Mutating a minibinder against a clostridial spore coat protein

The target is a spore coat protein from Clostridia: MTDYFLRQRCYMEEVDILKDLLQYRISNQLFYNEYLVNIRNPEVRQVLTQLRDDEMSGVVELQQRIERLLANPGIIAKIFKKNL

The starting minibinder, our first parent sequence, is: DDDIEELEELIKEIEEELKEEERFHKKASRKFKKLIKKLKDDEDGGGGDGDEDDSDIVKIINRILKRMKKKFKELKEEVEKKIKEMYERAKDD

Computed backbone of the complex, before any changes:
Amino acid sequence: MTDYFLRQRCYMEEVDILKDLLQYRISNQLFYNEYLVNIRNPEVRQVLTQLRDDEMSGVVELQQRIERLLANPGIIAKIFKKNL
Amino acid sequence: DDDIEELEELIKEIEEELKEEERFHKKASRKFKKLIKKLKDDEDGGGGDGDEDDSDIVKIINRILKRMKKKFKELKEEVEKKIKEMYERAKDD
Repeated sequence: MTDYFLRQRCYMEEVDILKDLLQYRISNQLFYNEYLVNIRNPEVRQVLTQLRDDEMSGVVELQQRIERLLANPGIIAKIFKKNL
Repeated sequence: DDDIEELEELIKEIEEELKEEERFHKKASRKFKKLIKKLKDDEDGGGGDGDEDDSDIVKIINRILKRMKKKFKELKEEVEKKIKEMYERAKDD
């Protein structure tokens, strides 16, 4: 198998794993919101709200990292150099 | 050599992301456990003050903790499986 295909496969596998982490963070955000619908206790709501907001920040940061990986021209240039 | 070294760097980055998720998971768990302790202490200290849902709220928080633990365990197992597959495919190549 050529180095180009190995390297491209590795980056796509990394992206796949980072998308699993992204889905996990989104799932947590939804999970906290579902409980916020019904819970009245202010201290419980404060913890759920803080955790939800932390997950929102993490979702944005991870999305940006995935987009940078997919758009990185240095990675693509390295792959093409090895194949030439 | 350069390809193997770069693969190991990618895996290290993924493992650091997973460790960060584990830190967040533990932090969230501690916050909920502190809430349970506070709610139980208020019941004992108030001589059963009869807050209408403290017992129900503790049950809900325990359900949240159980579901969080299951969700994180499943994430960790899937990520570790994919990392192992990355190593195995790289060794075969």

All structures and binding effects here are computed rather than measured, and could be mistaken.

Does the R63K/I64T/R89H variant enhance binding to the target?

Prediction: No, it greatly reduces binding. On the binder's second helix, I64 lies against target F31 and Y35, and the smaller, polar threonine trades packing on Y35 for a hydrogen bond. Histidine at 89 loses the salt bridge to target E13, while position 63 has little contact either way. Both losses could matter.

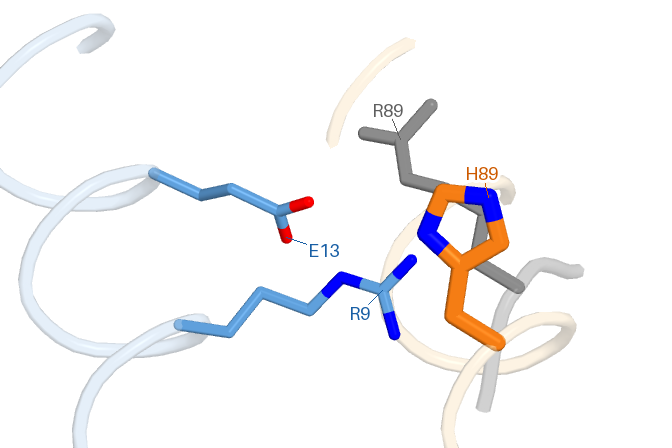
R89H beside target R9 and E13, with the old side chain gray, the new one orange and target residues blue. In every panel, a dashed line is a polar contact in that particular model; the discussion ignores those that don't recur across predictions.

Might the L35R/F72L variant be expected to bind more poorly?

Prediction: Yes, far more poorly. Arginine at 35, on the binder's first helix, forms a salt bridge with target E43 but gives up leucine's contact with V44. On the second helix, leucine at 72 hardly reaches target Y24, where phenylalanine rested. The new charge pair apparently cannot replace the hydrophobic packing.

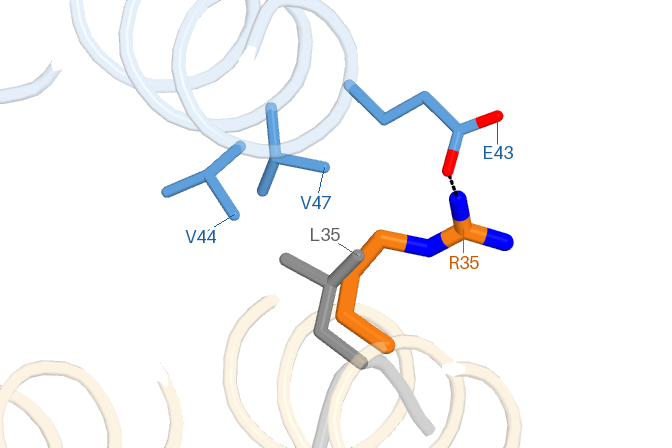
L35R with target E43, V44 and V47.

Does D2E/E13Q/K71D weaken or strengthen the binder's grip?

Prediction: It weakens it greatly. Binder K71 hydrogen bonds to target S27 and N28, and the short aspartate makes neither bond. Glutamine at 13 removes a like charge near target E14, but reduces a salt bridge with R65 to a hydrogen bond. Position 2 makes no lasting contact, so suspicion falls on the other mutations.

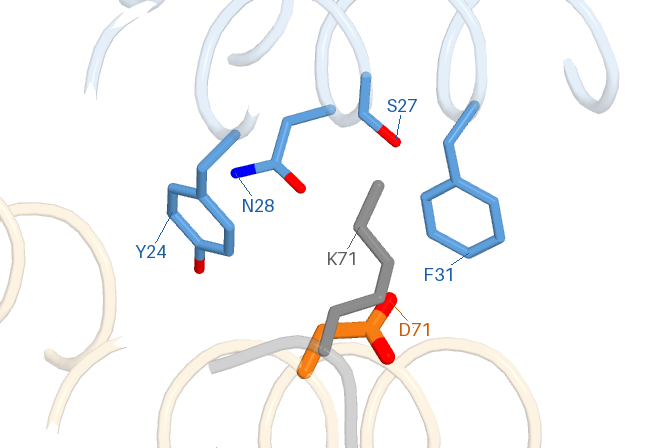
K71D with target Y24, S27, N28 and F31.

Does the E6K/L35K/M68I variant enhance binding?

Prediction: No, it reduces binding sharply. In the parent sequence, E6 pairs with target R7 and hydrogen bonds to Y11, L35 lies against target E43 and V44, and M68 touches target F31. Lysine might repel R7 or suit V44 poorly, but the variant cannot be placed reliably on the target, so its contacts are unknown.

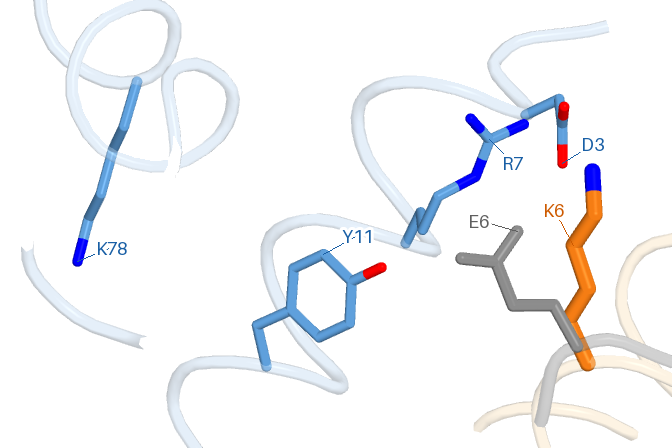
E6K with target D3, R7, Y11 and K78.

Should we expect I14Q/F72I to bind more poorly?

Prediction: Yes, much poorer binding is expected. Glutamine at binder position 14 still touches target I17, but replaces packing against E14 with a hydrogen bond. Isoleucine at 72, like leucine earlier, scarcely meets target Y24. That shared loss suggests position 72 needs reach, though neither mutation is tested alone.

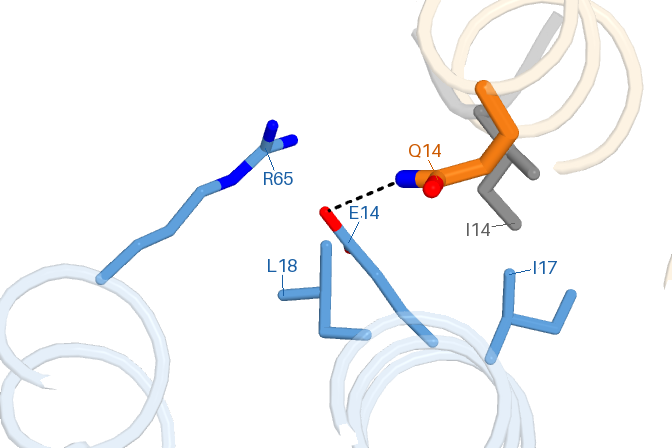
I14Q with target E14, I17, L18 and R65.

Would E6A/F32L/K38S loosen or tighten the grip?

Prediction: It loosens it. Binder F32 spans target V47, L48 and L51, whereas leucine keeps only L51. Alanine at 6 loses the salt bridge to target R7, and serine at 38 holds target E43 by a hydrogen bond instead of a salt bridge. Thinner cover of the hydrophobic patch is one plausible cause.

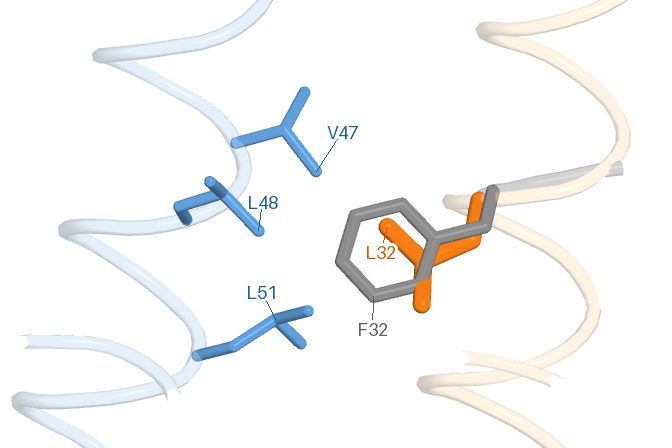
F32L with target V47, L48 and L51.

Does the L10V/A28K/K31W variant improve binding?

Prediction: No, binding is about the same. Along the binder's first helix, valine at 10 keeps target C10 and E14 but loses Y11. Lysine at 28 adds a salt bridge to target E55, and tryptophan at 31 settles against V47, Q50 and L51, which lysine only grazed. Gains and losses may cancel.

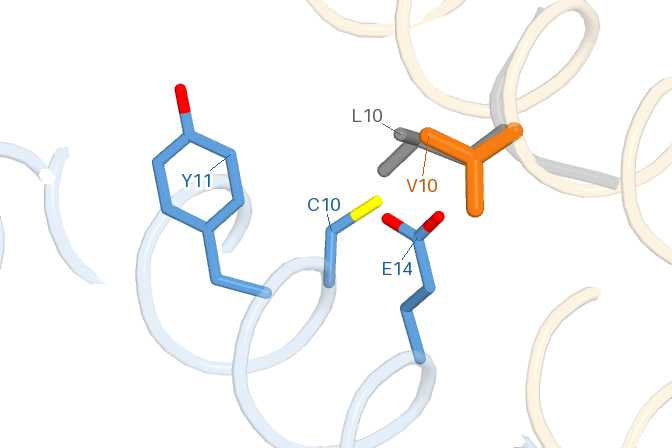
L10V with target C10, Y11 and E14.

Might the L10S/I64M variant be expected to bind more poorly?

Prediction: No, it should bind better. Methionine at 64 keeps target F31 and Y35 and also reaches L48, as suits a long, flexible, nonpolar side chain. Serine at 10 gives up target C10 and Y11 but hydrogen bonds to E14. Binder loop residue E52 also gains contacts with target I39 and R40. Either mutation could be responsible, and both enter the parent sequence.

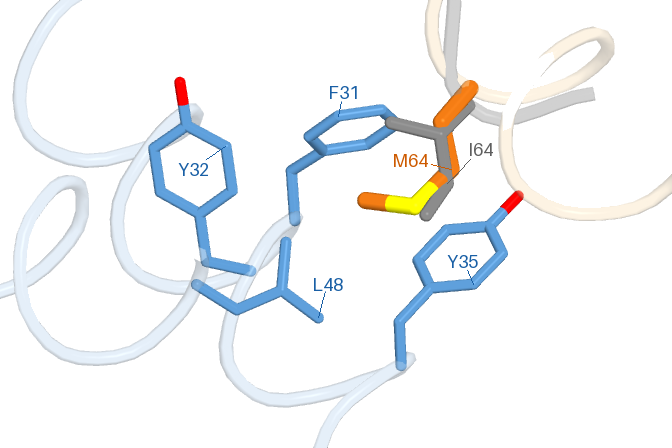
I64M with target F31, Y32, Y35 and L48.

Does L7I/R67M/F72M weaken or strengthen the grip?

Prediction: Neither, the grip is essentially unchanged. Isoleucine at 7 sits more snugly on target C10, while methionine at 67 keeps target F31 but loses arginine's hydrogen bond to Y35. Methionine at 72 stays against target Y24, which suggests that reach matters more there than an aromatic ring.

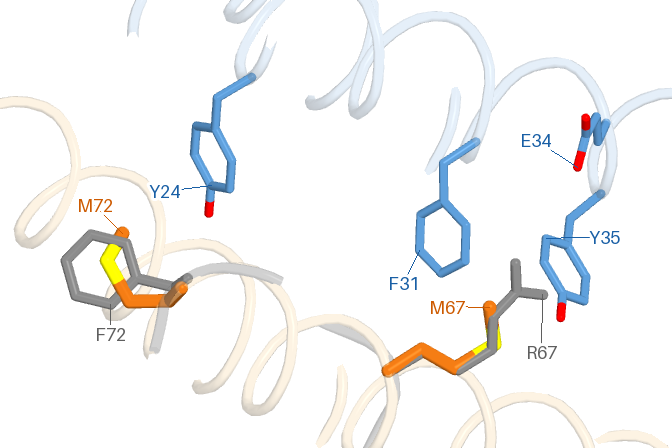
R67M and F72M with target Y24, F31, E34 and Y35.

Does the M64V/M68F/L75F variant enhance binding?

Prediction: No, binding is largely unaltered. On the binder's second helix, valine at 64 withdraws from target L48. Phenylalanine at 68 adds target Y32 to its contact with F31, and phenylalanine at 75 adds D20 to L21 and Y24. The larger rings may compensate for the shorter valine.

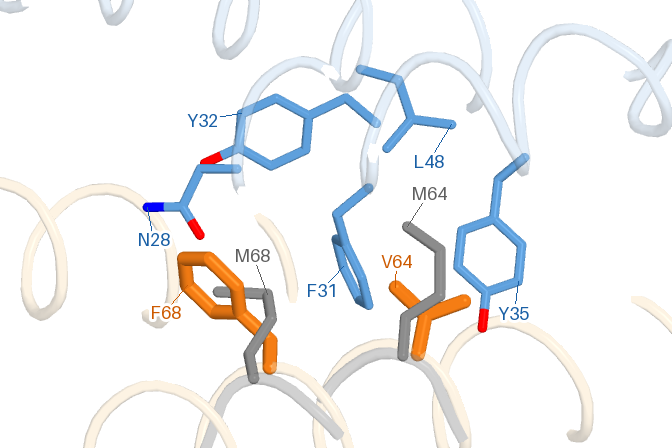
M64V and M68F with target N28, F31, Y32, Y35 and L48.

Is L35F/E52K/R89G likely to bind more poorly?

Prediction: Yes, poorer binding is expected. Phenylalanine at 35 exchanges target V47 for N41. Lysine at 52 loses the binder loop's packing and backbone hydrogen bonds around target R40, perhaps through charge repulsion. Glycine at 89 forfeits the salt bridge to target E13 and is a poor helix former. Any of these could contribute.

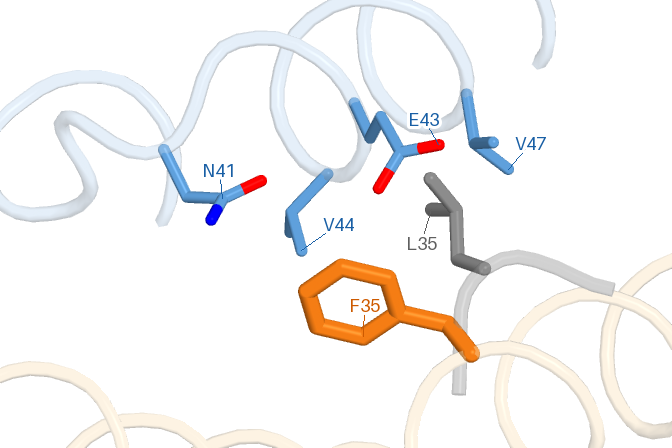
L35F with target N41, E43, V44 and V47.

Would L39F/K71H weaken the grip or strengthen it?

Prediction: Neither, it stays about the same. Phenylalanine at 39 rests on target N41 and V44, which leucine only brushes, but binder I61 loses V44. Histidine at 71 drops the hydrogen bond to target N28 while keeping one to S27. Retaining part of that polar contact may distinguish it from aspartate.

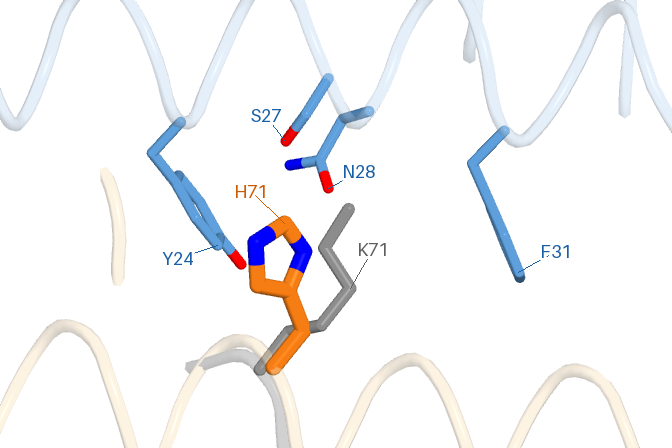
K71H with target Y24, S27, N28 and F31.

Does the E6A/E17N/F24S variant enhance binding?

Prediction: Yes, it enhances binding. Asparagine at 17 gives up salt bridges with target R25 and R65, but hydrogen bonds to R65 and still touches L18, while binder E20 gains a salt bridge to R65. Serine at 24 sheds packing on target L51, D54 and E55. Position 6 has only marginal contact with target R7 before and after. With so much contact lost, the gain has no clear explanation. All three mutations join the parent sequence.

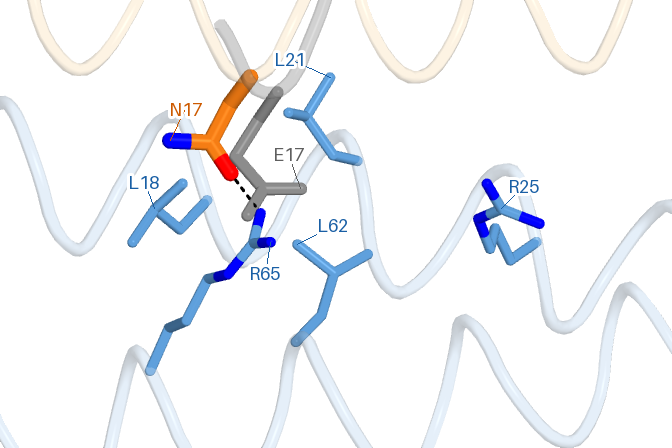
E17N with target L18, L21, R25, L62 and R65.

Might the L35I/L75P variant be expected to bind more poorly?

Prediction: Yes, it should bind less well. Isoleucine at 35 keeps target V44 but swaps V47 for E43. Proline at 75 retains target Y24 and loses D20 and L21. Lacking a backbone amide hydrogen, proline may also distort the binder's second helix, though its effect is not isolated.

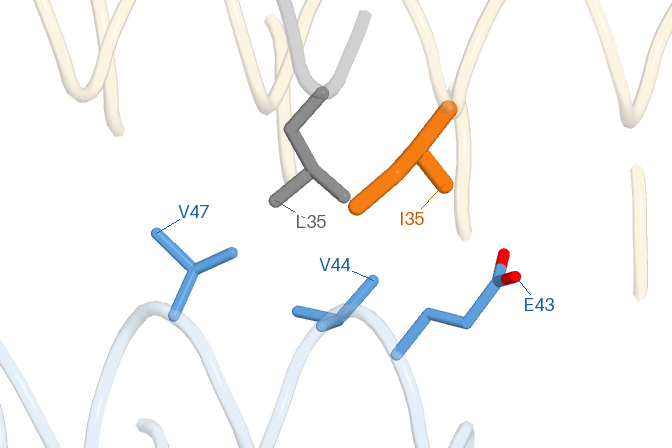
L35I with target E43, V44 and V47.

Does E20Y/K38R/R89K loosen or tighten the grip?

Prediction: Neither, the grip hardly changes. Tyrosine at 20 loses the salt bridge to target R65 but removes a like charge near E61. Arginine at 38 still pairs with target E43, and lysine at 89 still pairs with target E13 despite leaving R9. Either positive side chain seems adequate at these positions.

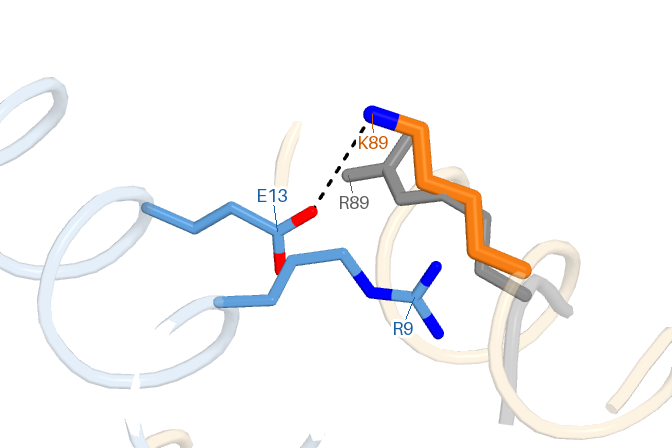
R89K with target R9 and E13.

Does the D2P/I57L variant improve binding?

Prediction: No, binding stays much the same. Position 2, at the binder's tip, goes from slight contact with target R7 to a backbone hydrogen bond, and proline is generally easier to accommodate at the start of a helix. Leucine at 57 moves from target I39 and V44 to N41, apparently an even trade.

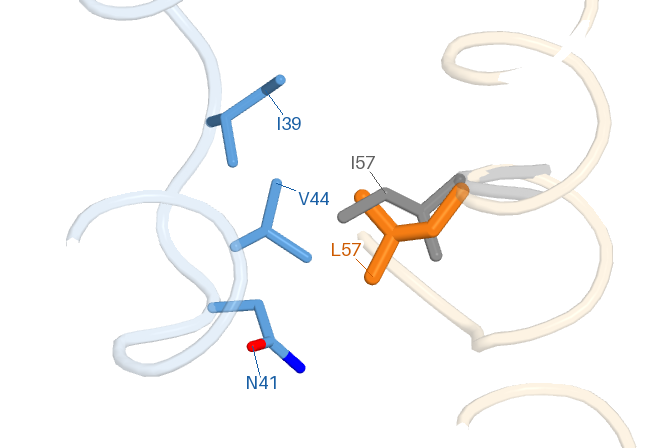
I57L with target I39, N41 and V44.

Should we expect A6Q/F72Y to bind more poorly?

Prediction: No, binding should be similar. Glutamine at 6 hydrogen bonds to target R7 and touches Y11, where alanine has almost no contact, yet brings no evident benefit. Tyrosine at 72 preserves the ring's contact with target Y24, again consistent with a need for reach.

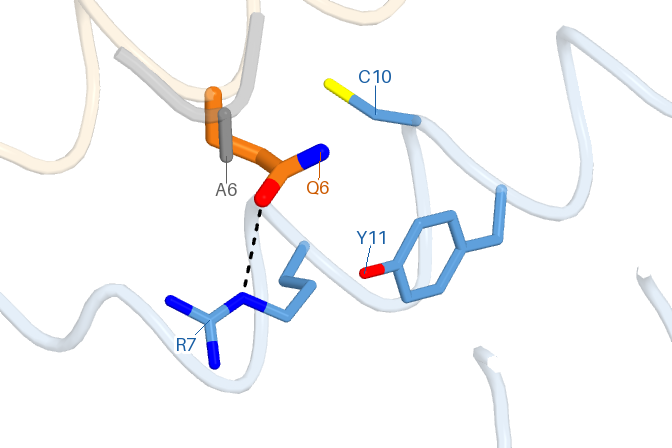
A6Q with target R7, C10 and Y11.

The best design overall carries E6A/L10S/E17N/F24S/I64M and is predicted to bind better than the starting minibinder: DDDIEALEESIKEIEENLKEEERSHKKASRKFKKLIKKLKDDEDGGGGDGDEDDSDIVKIINRMLKRMKKKFKELKEEVEKKIKEMYERAKDD

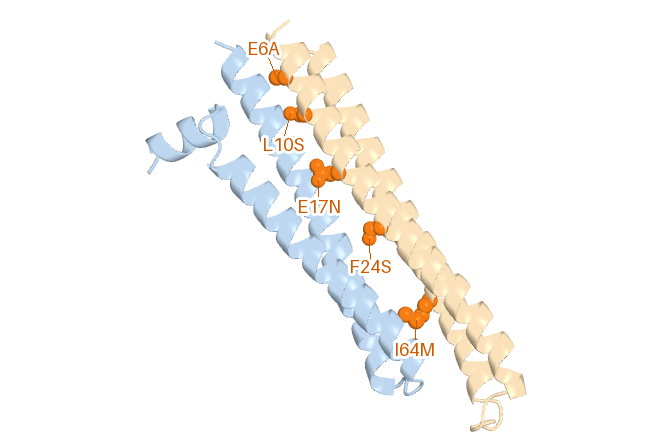
The final complex, with the target pale blue, the binder pale orange and the side chains that differ from the start shown as orange spheres.

What, then, does this target want from a binder? With the caution that mutations are always tested together, the predictions favor a hydrophobic core shared by both binder helices. Binder F32 covers target Y32, L48 and L51, L35 covers V44 and V47, and a long nonpolar M64 reaches F31, Y32, Y35 and L48. Position 72 suits phenylalanine, tyrosine or methionine against target Y24, with leucine or phenylalanine beside it at 75. Binder I14 and V79 cover target I17.

Around this core, the predictions favor positive side chains at binder positions 38 and 89, facing target E43 and E13, and a hydrogen bond donor at 71 for target S27. Small polar residues at binder positions 10, 17 and 24 belong to the improved variants, while position 6 need not hold target R7.

The predictions argue against replacing binder L35, shortening F32, putting leucine or isoleucine at 72, or placing glutamine at 14, threonine at 64, aspartate at 71 or proline at 75. They also discourage removing the charge at 89. Extra contacts alone do not reliably improve predicted binding.